The target is a bacterial rubrerythrin diiron-binding domain-containing protein; the chain shown may be one domain of it.

Target: MIPRETDRVLIALAKIETGLSKVYEKLSAKPYFRTQVKTFWSELAREEMVHAQVFNEIRGKMVSAPSFQLSLDYDLEFLRDFVNKARELVRKVEPDVSEAEAYTLCAQIEGELDEASFIDHIQIQDDVLSRKLARVKADTRKHKMVLVNYARGVK

Starting binder, an 82-residue minibinder: MSKEIEEEAESLTEKIIIAIATDDDDEYDKAFNEFLKFVKKNIKDSEDRKKALKLAVLMPFDGNEKRKKRKKELLEILEENQ

The predicted pose of the binder on its target:
Amino acid sequence: MIPRETDRVLIALAKIETGLSKVYEKLSAKPYFRTQVKTFWSELAREEMVHAQVFNEIRGKMVSAPSFQLSLDYDLEFLRDFVNKARELVRKVEPDVSEAEAYTLCAQIEGELDEASFIDHIQIQDDVLSRKLARVKADTRKHKMVLVNYARGVK
Amino acid sequence: MSKEIEEEAESLTEKIIIAIATDDDDEYDKAFNEFLKFVKKNIKDSEDRKKALKLAVLMPFDGNEKRKKRKKELLEILEENQ
């Protein structure tokens, strides 16, 4: 029903987003951050879960709507490297990390995601999903810019 | 609906969820194919088959409450096709 390679790509994309959500959740739970900083991380965690659900919604369409058209042009191993990067980042924020270090580490991975432009490699013939994908791309760029600015401000 | 069908649906959807959570591609392929065979055997209506497949595909990334709701929906589909 779902082509195996296409489903593995969509799963990997969803795992990148849930991995980032876990990083931001852990940062939002650090008791030594100011409330405003913890709220910022919590908002990012929520946004990444919304992003993961976009990729999962595409998977749902593929099994339920036979006329649904999707084209993916991805290197699956490259995506899986990003899944691993997000998992490593969870470990890197497990110890007590400074606010500045957290912004720097997260800015790096969000910047790499923005630069990789994963969303540009998805072709979908569904207007609603296309708009949701455009939002994922815009949010990734926004997250990168905000984190870079915050890292500069607290150095 | 027989208890055996209900238990098999729970077992197969849990295998799918766990396989994705543990990055086990081979186990995911196996579990999905077993679920597909289960759906074809136990659900005669083609639109209901598509709904059942969609429910199982969505479960791995759901929170607990939404996952419970999808499992209930799957059992309702199975009962209606008995």
């Amino acid at each position: 029903m779902i082509p195996r390679e296409t489903d593995r790509v969509l799963i990997a994309l969803a795992k990148i987003e849930t991995g980032l959500s876990k990083v931001y959740e852990k940062l939002s739970a650090k008791p030594y951050f100011r409330t405003q900083v913890k709220t910022f991380w919590s908002e990012l965690a929520r946004e990444e879960m919304v992003h993961a659900q976009v990729f999962n919604e595409i998977r749902g369409k593929m099994v339920s709507a036979p006329s649904f058209q999707l084209s993916l042009d991805y290197d699956l191993e490259f995506l899986r490297d990003f899944v691993n990067k997000a998992r490593e980042l969870v470990r890197k924020v497990e110890p007590d990390v400074s606010e500045a270090e957290a912004y720097t580490l997260c800015a790096q991975i969000e910047g790499e995601l923005d630069e990789a432009s994963f969303i540009d490699h998805i072709q979908i013939q569904d207007d609603v999903l296309s708009r949701k994908l455009a939002r994922v791309k815009a949010d990734t760029r926004k997250h990168k810019m905000v984190l870079v600015n915050y890292a500069r401000g607290v150095k | 609906m027989s208890k055996e069908i209900e238990e098999e649906a729970e077992s197969l959807t849990e295998k799918i969820i766990i396989a994705i959570a543990t990055d086990d591609d081979d186990e995911y392929d196996k579990a999905f194919n077993e679920f597909l065979k289960f759906v074809k055997k136990n659900i005669k209506d083609s639109e209901d088959r598509k709904k059942a497949l969609k429910l199982a595909v969505l479960m791995p990334f759901d929170g607990n409450e939404k996952r419970k709701k999808r499992k209930k929906e799957l059992l309702e589909i199975l009962e209606e096709n008995q």

The structures here, and every gain or loss in binding, are computed by a structure prediction model; none is measured.

### V57I/F61L

Does the V57I/F61L mutant, set against the starting design, represent an improvement in binding to the target?

Prediction: No, a large regression. The starting design stays as the running best. Both residues sit on the binder's helix 3. Val57 contacts the target's Arg59 and Val63, and its backbone hydrogen-bonds to Arg59. Phe61 reaches the target's Ile11, Ala14, Lys15 and Asn56, with a backbone hydrogen bond to Gln53. The mutant's placement is too uncertain to read new contacts. Leu61 lacks the aromatic ring of phenylalanine, which may matter here, but the two swaps came together and neither can be singled out.

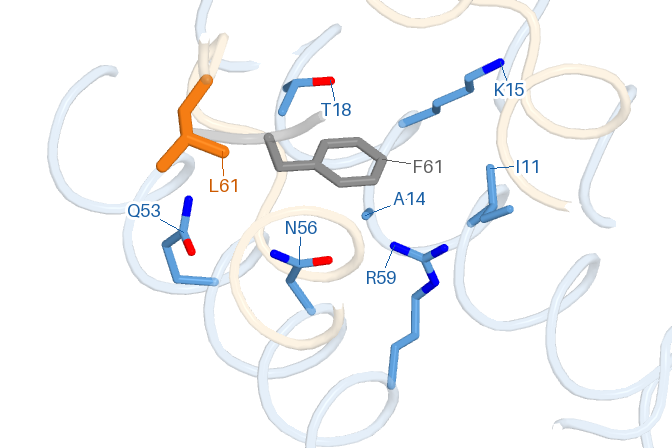
F61L, with the old side chain in gray, the new one in orange and the target's Ile11, Ala14, Lys15, Thr18, Gln53, Asn56 and Arg59 in blue, the mutant laid onto the earlier design's pose. These views use one predicted model apiece and draw its polar contacts as dashes; the discussion ignores those that don't recur across predictions.

### D29N/L53A

A short answer, if you would: what is the expected effect of D29N/L53A on binding?

Prediction: Expected to diminish binding, plainly though not drastically. Neither swap is kept. Asp29, on the binder's helix 2, forms salt bridges with the target's Arg4 and Arg8. Asn29 loses both and keeps only a marginal contact with Arg4. Leu53, on helix 3, touches the target's Val63, and the smaller Ala53 still does. Elsewhere, the binder's Asp26 picks up a salt bridge with Arg4, which evidently does not make up the difference. Asparagine carries no charge to offer two arginines, a likely part of the loss, though L53A may share in it.

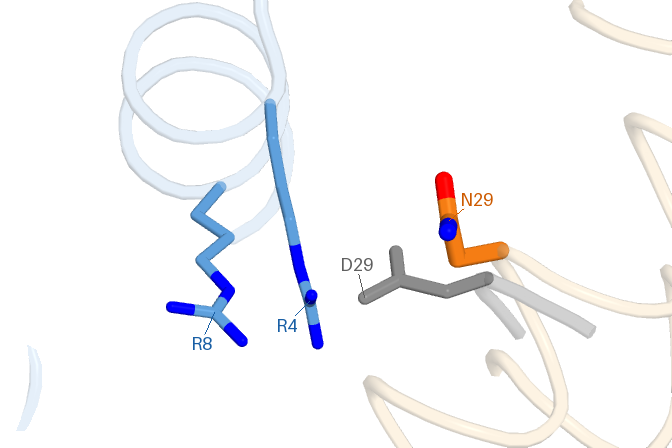
D29N beside the target's Arg4 and Arg8.

### V57P

What does V57P, alone this time, do to the binding of the binder?

Prediction: It impairs binding severely, so Val57 stays in the running best. Pro57 keeps the backbone hydrogen bond to the target's Arg59 but loses the side-chain contacts with Arg59 and Val63. Nearby, the binder's Lys54 lets go of the target's Ser64. Proline fits poorly inside a helix, and position 57 lies within helix 3, so a disturbed helix is a reasonable inference.

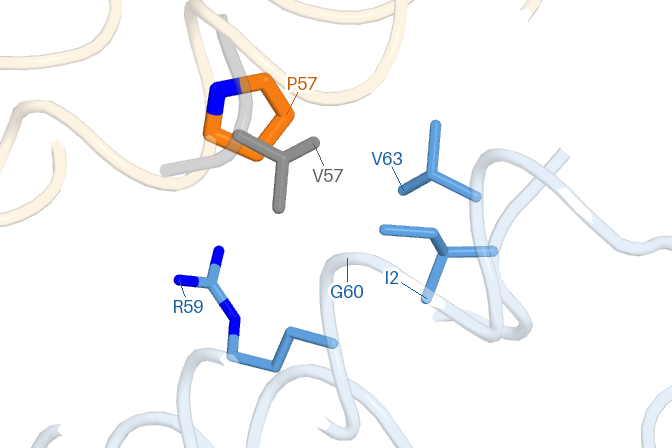
V57P with the target's Ile2, Arg59, Gly60 and Val63.

### L58F

Does L58F compromise recognition of the target?

Prediction: Yes, recognition is badly compromised, and the running best is unchanged. Leu58, on the binder's helix 3, rests against the target's Asn56 and hydrogen-bonds to it through its backbone. With Phe58 the whole binder is modelled in a different pose, where the new ring meets the target's Phe40, Glu43, Leu44 and Lys142. Phenylalanine is bulkier than leucine and may not fit the original site. Because the binder has moved, the old and new contacts cannot be compared one for one.

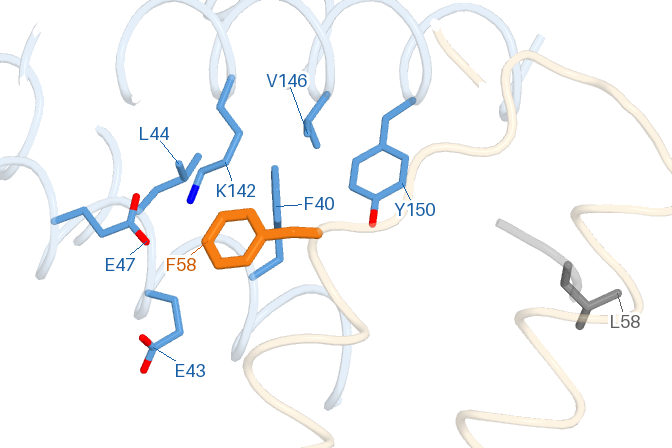
L58F with the target's Phe40, Glu43, Leu44, Glu47, Lys142, Val146 and Tyr150, the old binder laid onto the new pose.

### D23E/K50F

Does the D23E/K50F mutant represent an improvement in binding?

Prediction: No, a large regression; neither swap is carried forward. Asp23 lies in the loop after the binder's helix 1 and forms salt bridges with the target's Lys15 and Arg87. Lys50, on helix 3, lies against the target's Ser64 and Pro66. The model finds no dependable placement for the mutant, so its contacts say little. Glu23 keeps the negative charge on a longer side chain, while Phe50 gives up a positive charge for a ring. Either change could be at fault.

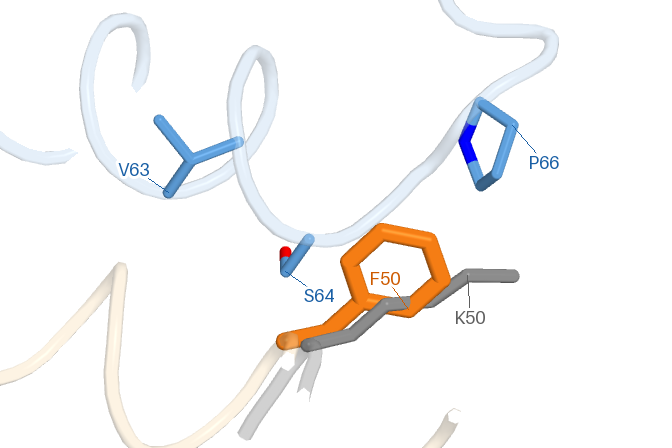
K50F with the target's Val63, Ser64 and Pro66.

### D23W/F61S

Briefly, what is the expected effect of D23W/F61S on binding?

Prediction: Expected to diminish binding greatly, leaving the running best as it was. Asp23 supplies the loop's salt bridges to the target's Lys15 and Arg87. Phe61 supplies helix 3's broad contact with Ile11, Ala14, Lys15 and Asn56. The mutant has no trustworthy pose from which to read replacements. Trp23 has no negative charge for Lys15 and Arg87, and Ser61 is far smaller than phenylalanine. Both losses look costly, but this mutant cannot divide the blame.

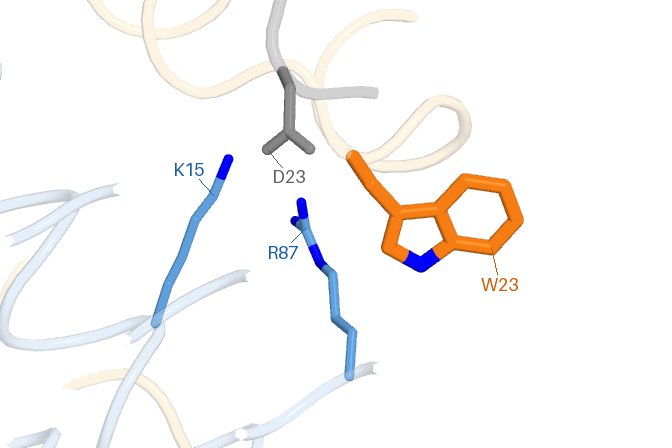
D23W with the target's Lys15 and Arg87, the mutant laid onto the earlier design's pose.

### V57S/F61Q

What does V57S/F61Q do to the binding of the binder?

Prediction: It impairs binding severely, and both original residues remain. Val57 and Phe61 give the binder's helix 3 much of its nonpolar surface: Val57 against the target's Arg59 and Val63, Phe61 against Ile11, Ala14, Lys15 and Asn56. Again the modelled placement is unreliable. Ser57 and Gln61 are both polar, so a loss of nonpolar contact is the natural inference, with the share of each swap unknown.

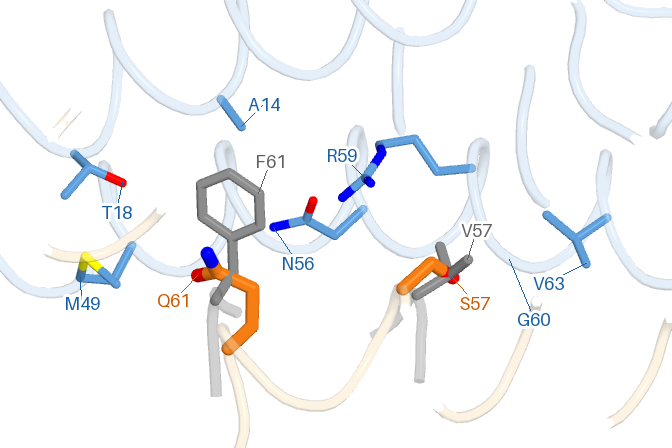
V57S/F61Q with the target's Ala14, Thr18, Met49, Asn56, Arg59, Gly60 and Val63.

### K50R

Does K50R compromise recognition of the target?

Prediction: No, recognition improves, by a plain margin. K50R joins the running best. On the binder's helix 3, Arg50 touches the same target residues as Lys50 did, Ser64 and Pro66. The positive charge is kept too. The listed contacts therefore do not explain the gain; arginine's larger head group may simply suit this spot a little better.

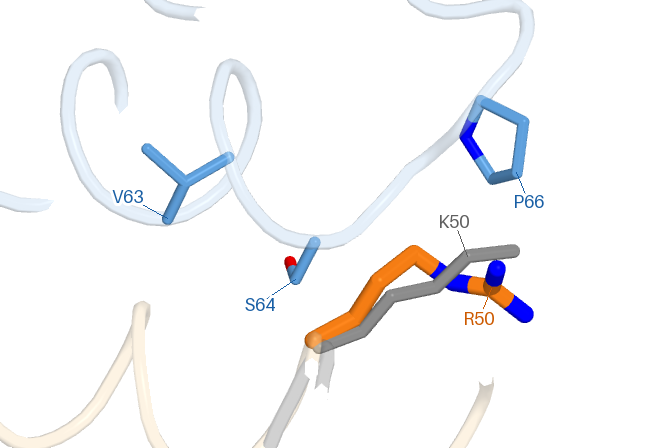
K50R with the target's Val63, Ser64 and Pro66.

### D23N

With K50R now in place, does the D23N mutant represent an improvement in binding?

Prediction: No, a large regression, and Asp23 stays. This swap is made alone, so the result belongs to position 23. Asp23 forms salt bridges with the target's Lys15 and Arg87. Asn23 manages a hydrogen bond to Lys15 and nothing steady with Arg87. Further off, the backbone hydrogen bond from the binder's Leu58 to the target's Asn56 disappears. Asparagine is close to aspartate in size but neutral, so the missing charge is the likeliest cause.

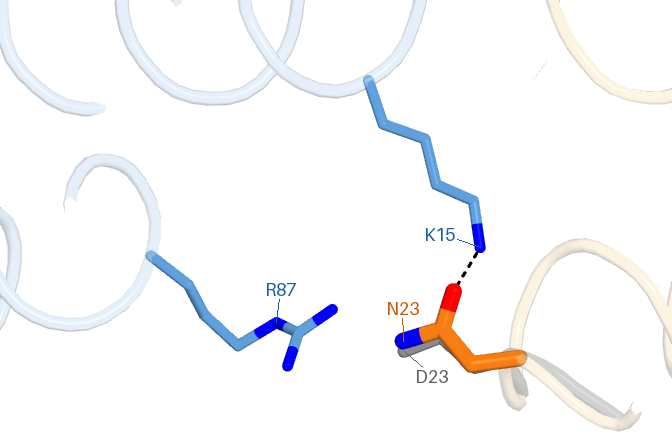
D23N with the target's Lys15 and Arg87.

### I20V

What, in short, is the expected effect of I20V on binding?

Prediction: Expected to diminish binding, a plain loss rather than a collapse. Ile20 is retained. It sits near the end of the binder's helix 1, against the target's Ile11, with a backbone hydrogen bond to Lys15. Val20 keeps both interactions. What goes missing is elsewhere: the backbone hydrogen bond from the binder's Phe61 to the target's Gln53. Valine is slightly smaller than isoleucine and may fill the space against Ile11 less well.

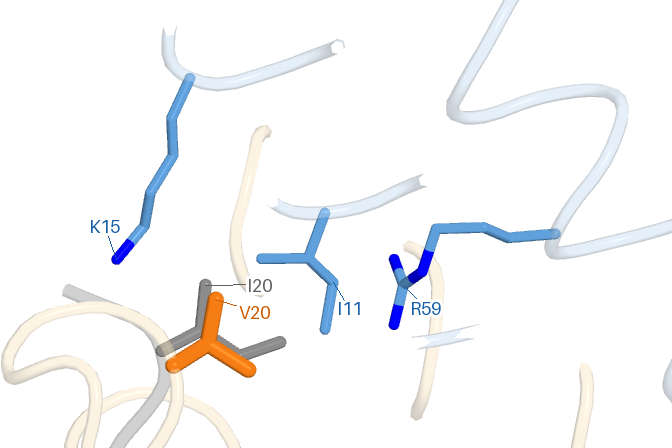
I20V with the target's Ile11, Lys15 and Arg59.

### K54I/V57P

What does K54I/V57P do to the binding of the binder?

Prediction: It impairs binding severely, and the running best holds. On the binder's helix 3, Lys54 lies along the target's Gly60 and Ser64, one turn before Val57, which meets Arg59 and Val63. The mutant's pose is not reliable enough to show what Ile54 or Pro57 touches. V57P alone was already predicted to be very damaging, and proline's poor fit within a helix could account for this loss too. What K54I adds stays unknown.

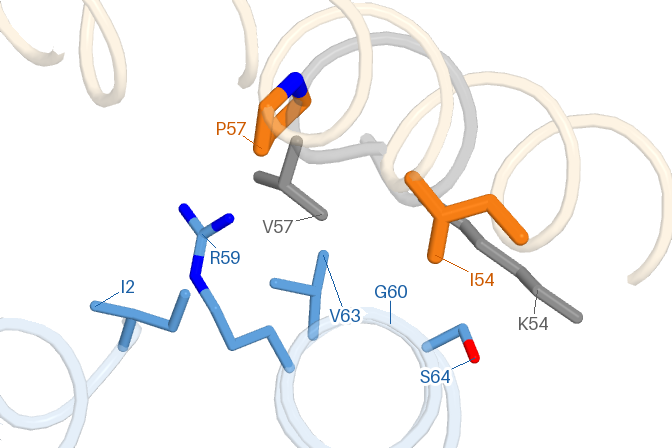
K54I/V57P with the target's Ile2, Arg59, Gly60, Val63 and Ser64.

### D29E/D62I

Does D29E/D62I compromise recognition of the target?

Prediction: Yes, recognition is badly compromised, and neither swap is kept. In the running best, the binder's Asp29 touches the target's Arg4 and forms a salt bridge with Arg8. Glu29 still touches Arg4 but now forms its salt bridge there, leaving Arg8 without one. Asp62, in the loop after helix 3, has only a slight contact with the target's Gln53, and Ile62 has none that lasts. Glutamate has the same charge as aspartate but is longer, which may explain the change of partner. D62I could also contribute to the loss.

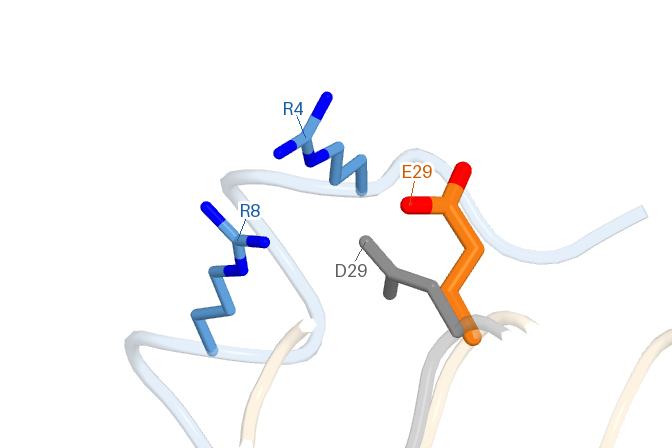
D29E with the target's Arg4 and Arg8.

### D25F/D62N

Does the D25F/D62N mutant represent an improvement in binding?

Prediction: No, a large regression; both aspartates stay. Asp25, at the start of the binder's helix 2, forms salt bridges with the target's Arg8 and Arg80. Phe25 lies against Arg8 and Ile11 instead, and both salt bridges are gone. Asn62 loses the faint contact with Gln53. The backbone hydrogen bonds from the binder's Leu58 to Asn56 and from Phe61 to Gln53 vanish as well. A neutral ring cannot replace a negative charge between two arginines, a probable cause, though the swaps are not separated.

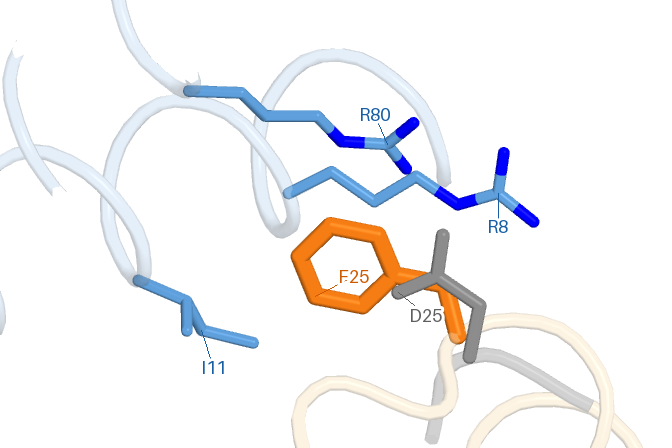
D25F with the target's Arg8, Ile11 and Arg80.

### N33D/L36E

What is the expected effect of N33D/L36E on binding or two?

Prediction: Expected to enhance binding, by a plain margin. Both swaps join K50R in the running best. On the binder's helix 2, neither Asn33 nor Leu36 has a steady contact with the target. Asp33 forms a salt bridge with the target's Arg4, and the side chain of Glu36 hydrogen-bonds to the backbone of Met1. New negative charge near a positively charged arginine is a sensible reason for the gain, which the two swaps share without a way to divide it.

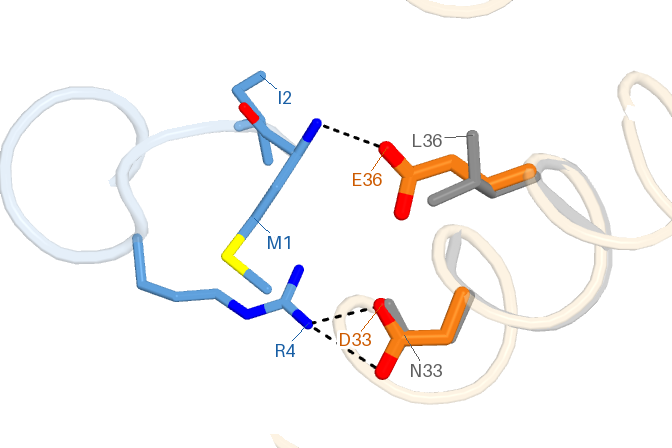
N33D/L36E with the target's Met1, Ile2 and Arg4.

### F32R/V57K

What does F32R/V57K do to the binding of the binder?

Prediction: It impairs binding severely, and the running best is untouched. Phe32, on the binder's helix 2, rests on the target's Ile2; Val57, on helix 3, covers Arg59 and Val63. No dependable pose emerges for the mutant, so the fate of these contacts is unclear. Both swaps replace a nonpolar side chain with a positive one, and Lys57 would be placed near the target's own Arg59, where like charges repel. That is an inference, and F32R may be equally to blame.

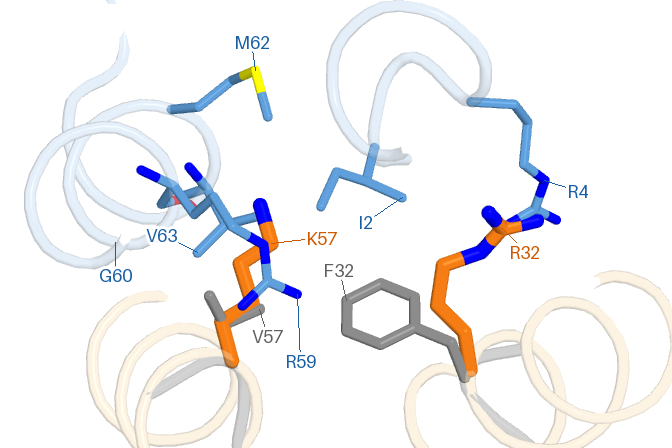
F32R/V57K with the target's Ile2, Arg4, Arg59, Gly60, Met62 and Val63, the mutant laid onto the earlier design's pose.

### K54N/F61S

Does K54N/F61S compromise recognition of the target?

Prediction: Yes, recognition is badly compromised, so Lys54 and Phe61 remain. Asn54 still touches the target's Gly60 and Ser64, as Lys54 does. Position 61 changes far more: Phe61 covers Ile11, Ala14, Lys15 and Asn56, whereas Ser61 just grazes Asn56. The binder's Leu58 also loses its backbone hydrogen bond to Asn56. The small serine leaves most of that surface uncovered, which makes F61S the likelier culprit, but K54N is not cleared.

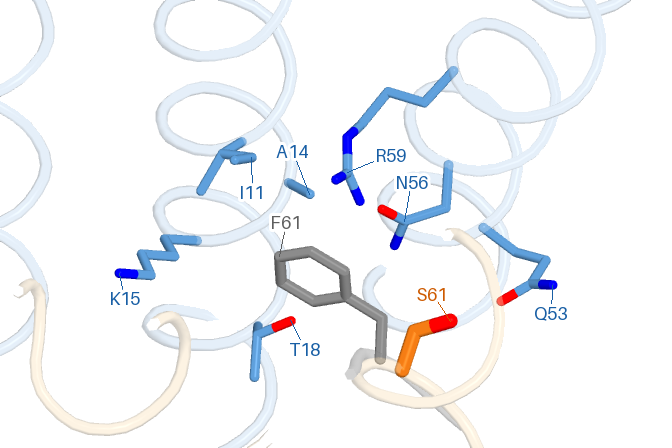
F61S with the target's Ile11, Ala14, Lys15, Thr18, Gln53, Asn56 and Arg59.

### F32L/L58Q

Does the F32L/L58Q mutant represent an improvement in binding?

Prediction: Yes, a plain improvement, and both swaps enter the running best. On the binder's helix 2, Leu32 keeps Phe32's contact with the target's Ile2 and adds Arg4. On helix 3, Gln58 keeps the backbone hydrogen bond to Asn56, adds one from its side chain to the backbone of Asn56, and touches Gly60 too. Around them, the binder's Asp29 gains a backbone hydrogen bond to Arg4 and Glu36 a salt bridge with Arg4, while Val57 gives up its contact with Arg59. Glutamine's polar side chain can hydrogen-bond where leucine's cannot, a plausible part of a gain that the pair shares.

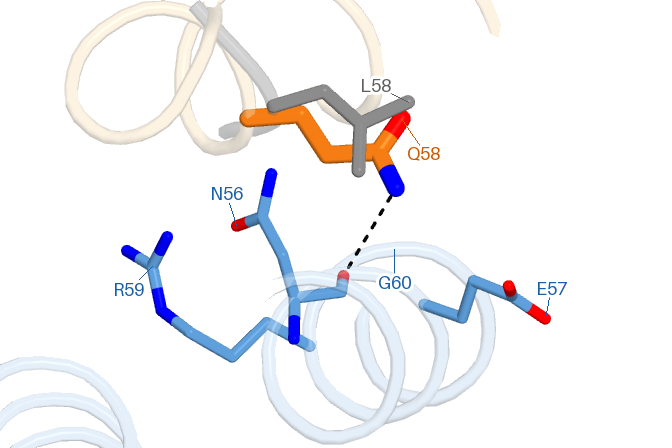
L58Q with the target's Asn56, Glu57, Arg59 and Gly60.

### The overall best

The last running best is the overall best. It carries F32L, N33D, L36E, K50R and L58Q, and is predicted to bind far better than the starting design, with a confidently modelled interface.

Final binder: MSKEIEEEAESLTEKIIIAIATDDDDEYDKALDEFEKFVKKNIKDSEDRRKALKLAVQMPFDGNEKRKKRKKELLEILEENQ

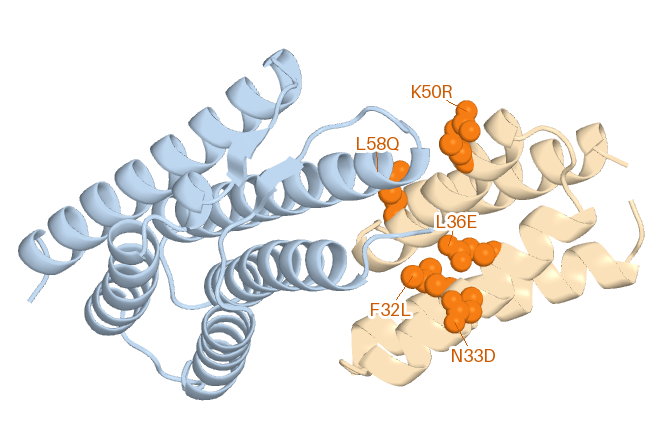
The whole final complex, with the target in pale blue, the binder in pale orange, and the side chains that differ from the start shown as orange spheres.

### What this target wants from a binder

The predictions favor negative charge against the target's cluster of Arg4, Arg8, Lys15, Arg80 and Arg87. Position 23 is the clearest case: keep aspartate, since neutral asparagine alone is predicted to cost a great deal. Glutamate failed there only alongside K50F, so it remains open. Keep aspartate at 25 and 29 as well. Both swaps tried at 29 did worse in company, including the one to glutamate, so charge alone may not be enough. Acids at 33 and 36 are favored as a pair.

Helix 3 needs a nonpolar face. Phenylalanine at 61 is the safest choice: leucine, serine and glutamine all appear in mutants predicted to do much worse, though always with a second swap. Keep valine at 57 and avoid proline, which fails by itself; isoleucine, serine and lysine there fail only in pairs. On helix 1, isoleucine at 20 is preferred to valine.

At the edges, arginine at 50 is favored over lysine. Glutamine at 58 and leucine at 32 gain together, while phenylalanine at 58 is to be avoided. Keep lysine at 54 and leucine at 53 for now, as their replacements were tried only in losing pairs. The same is true of position 62, whose contact is slight and whose role is unsettled.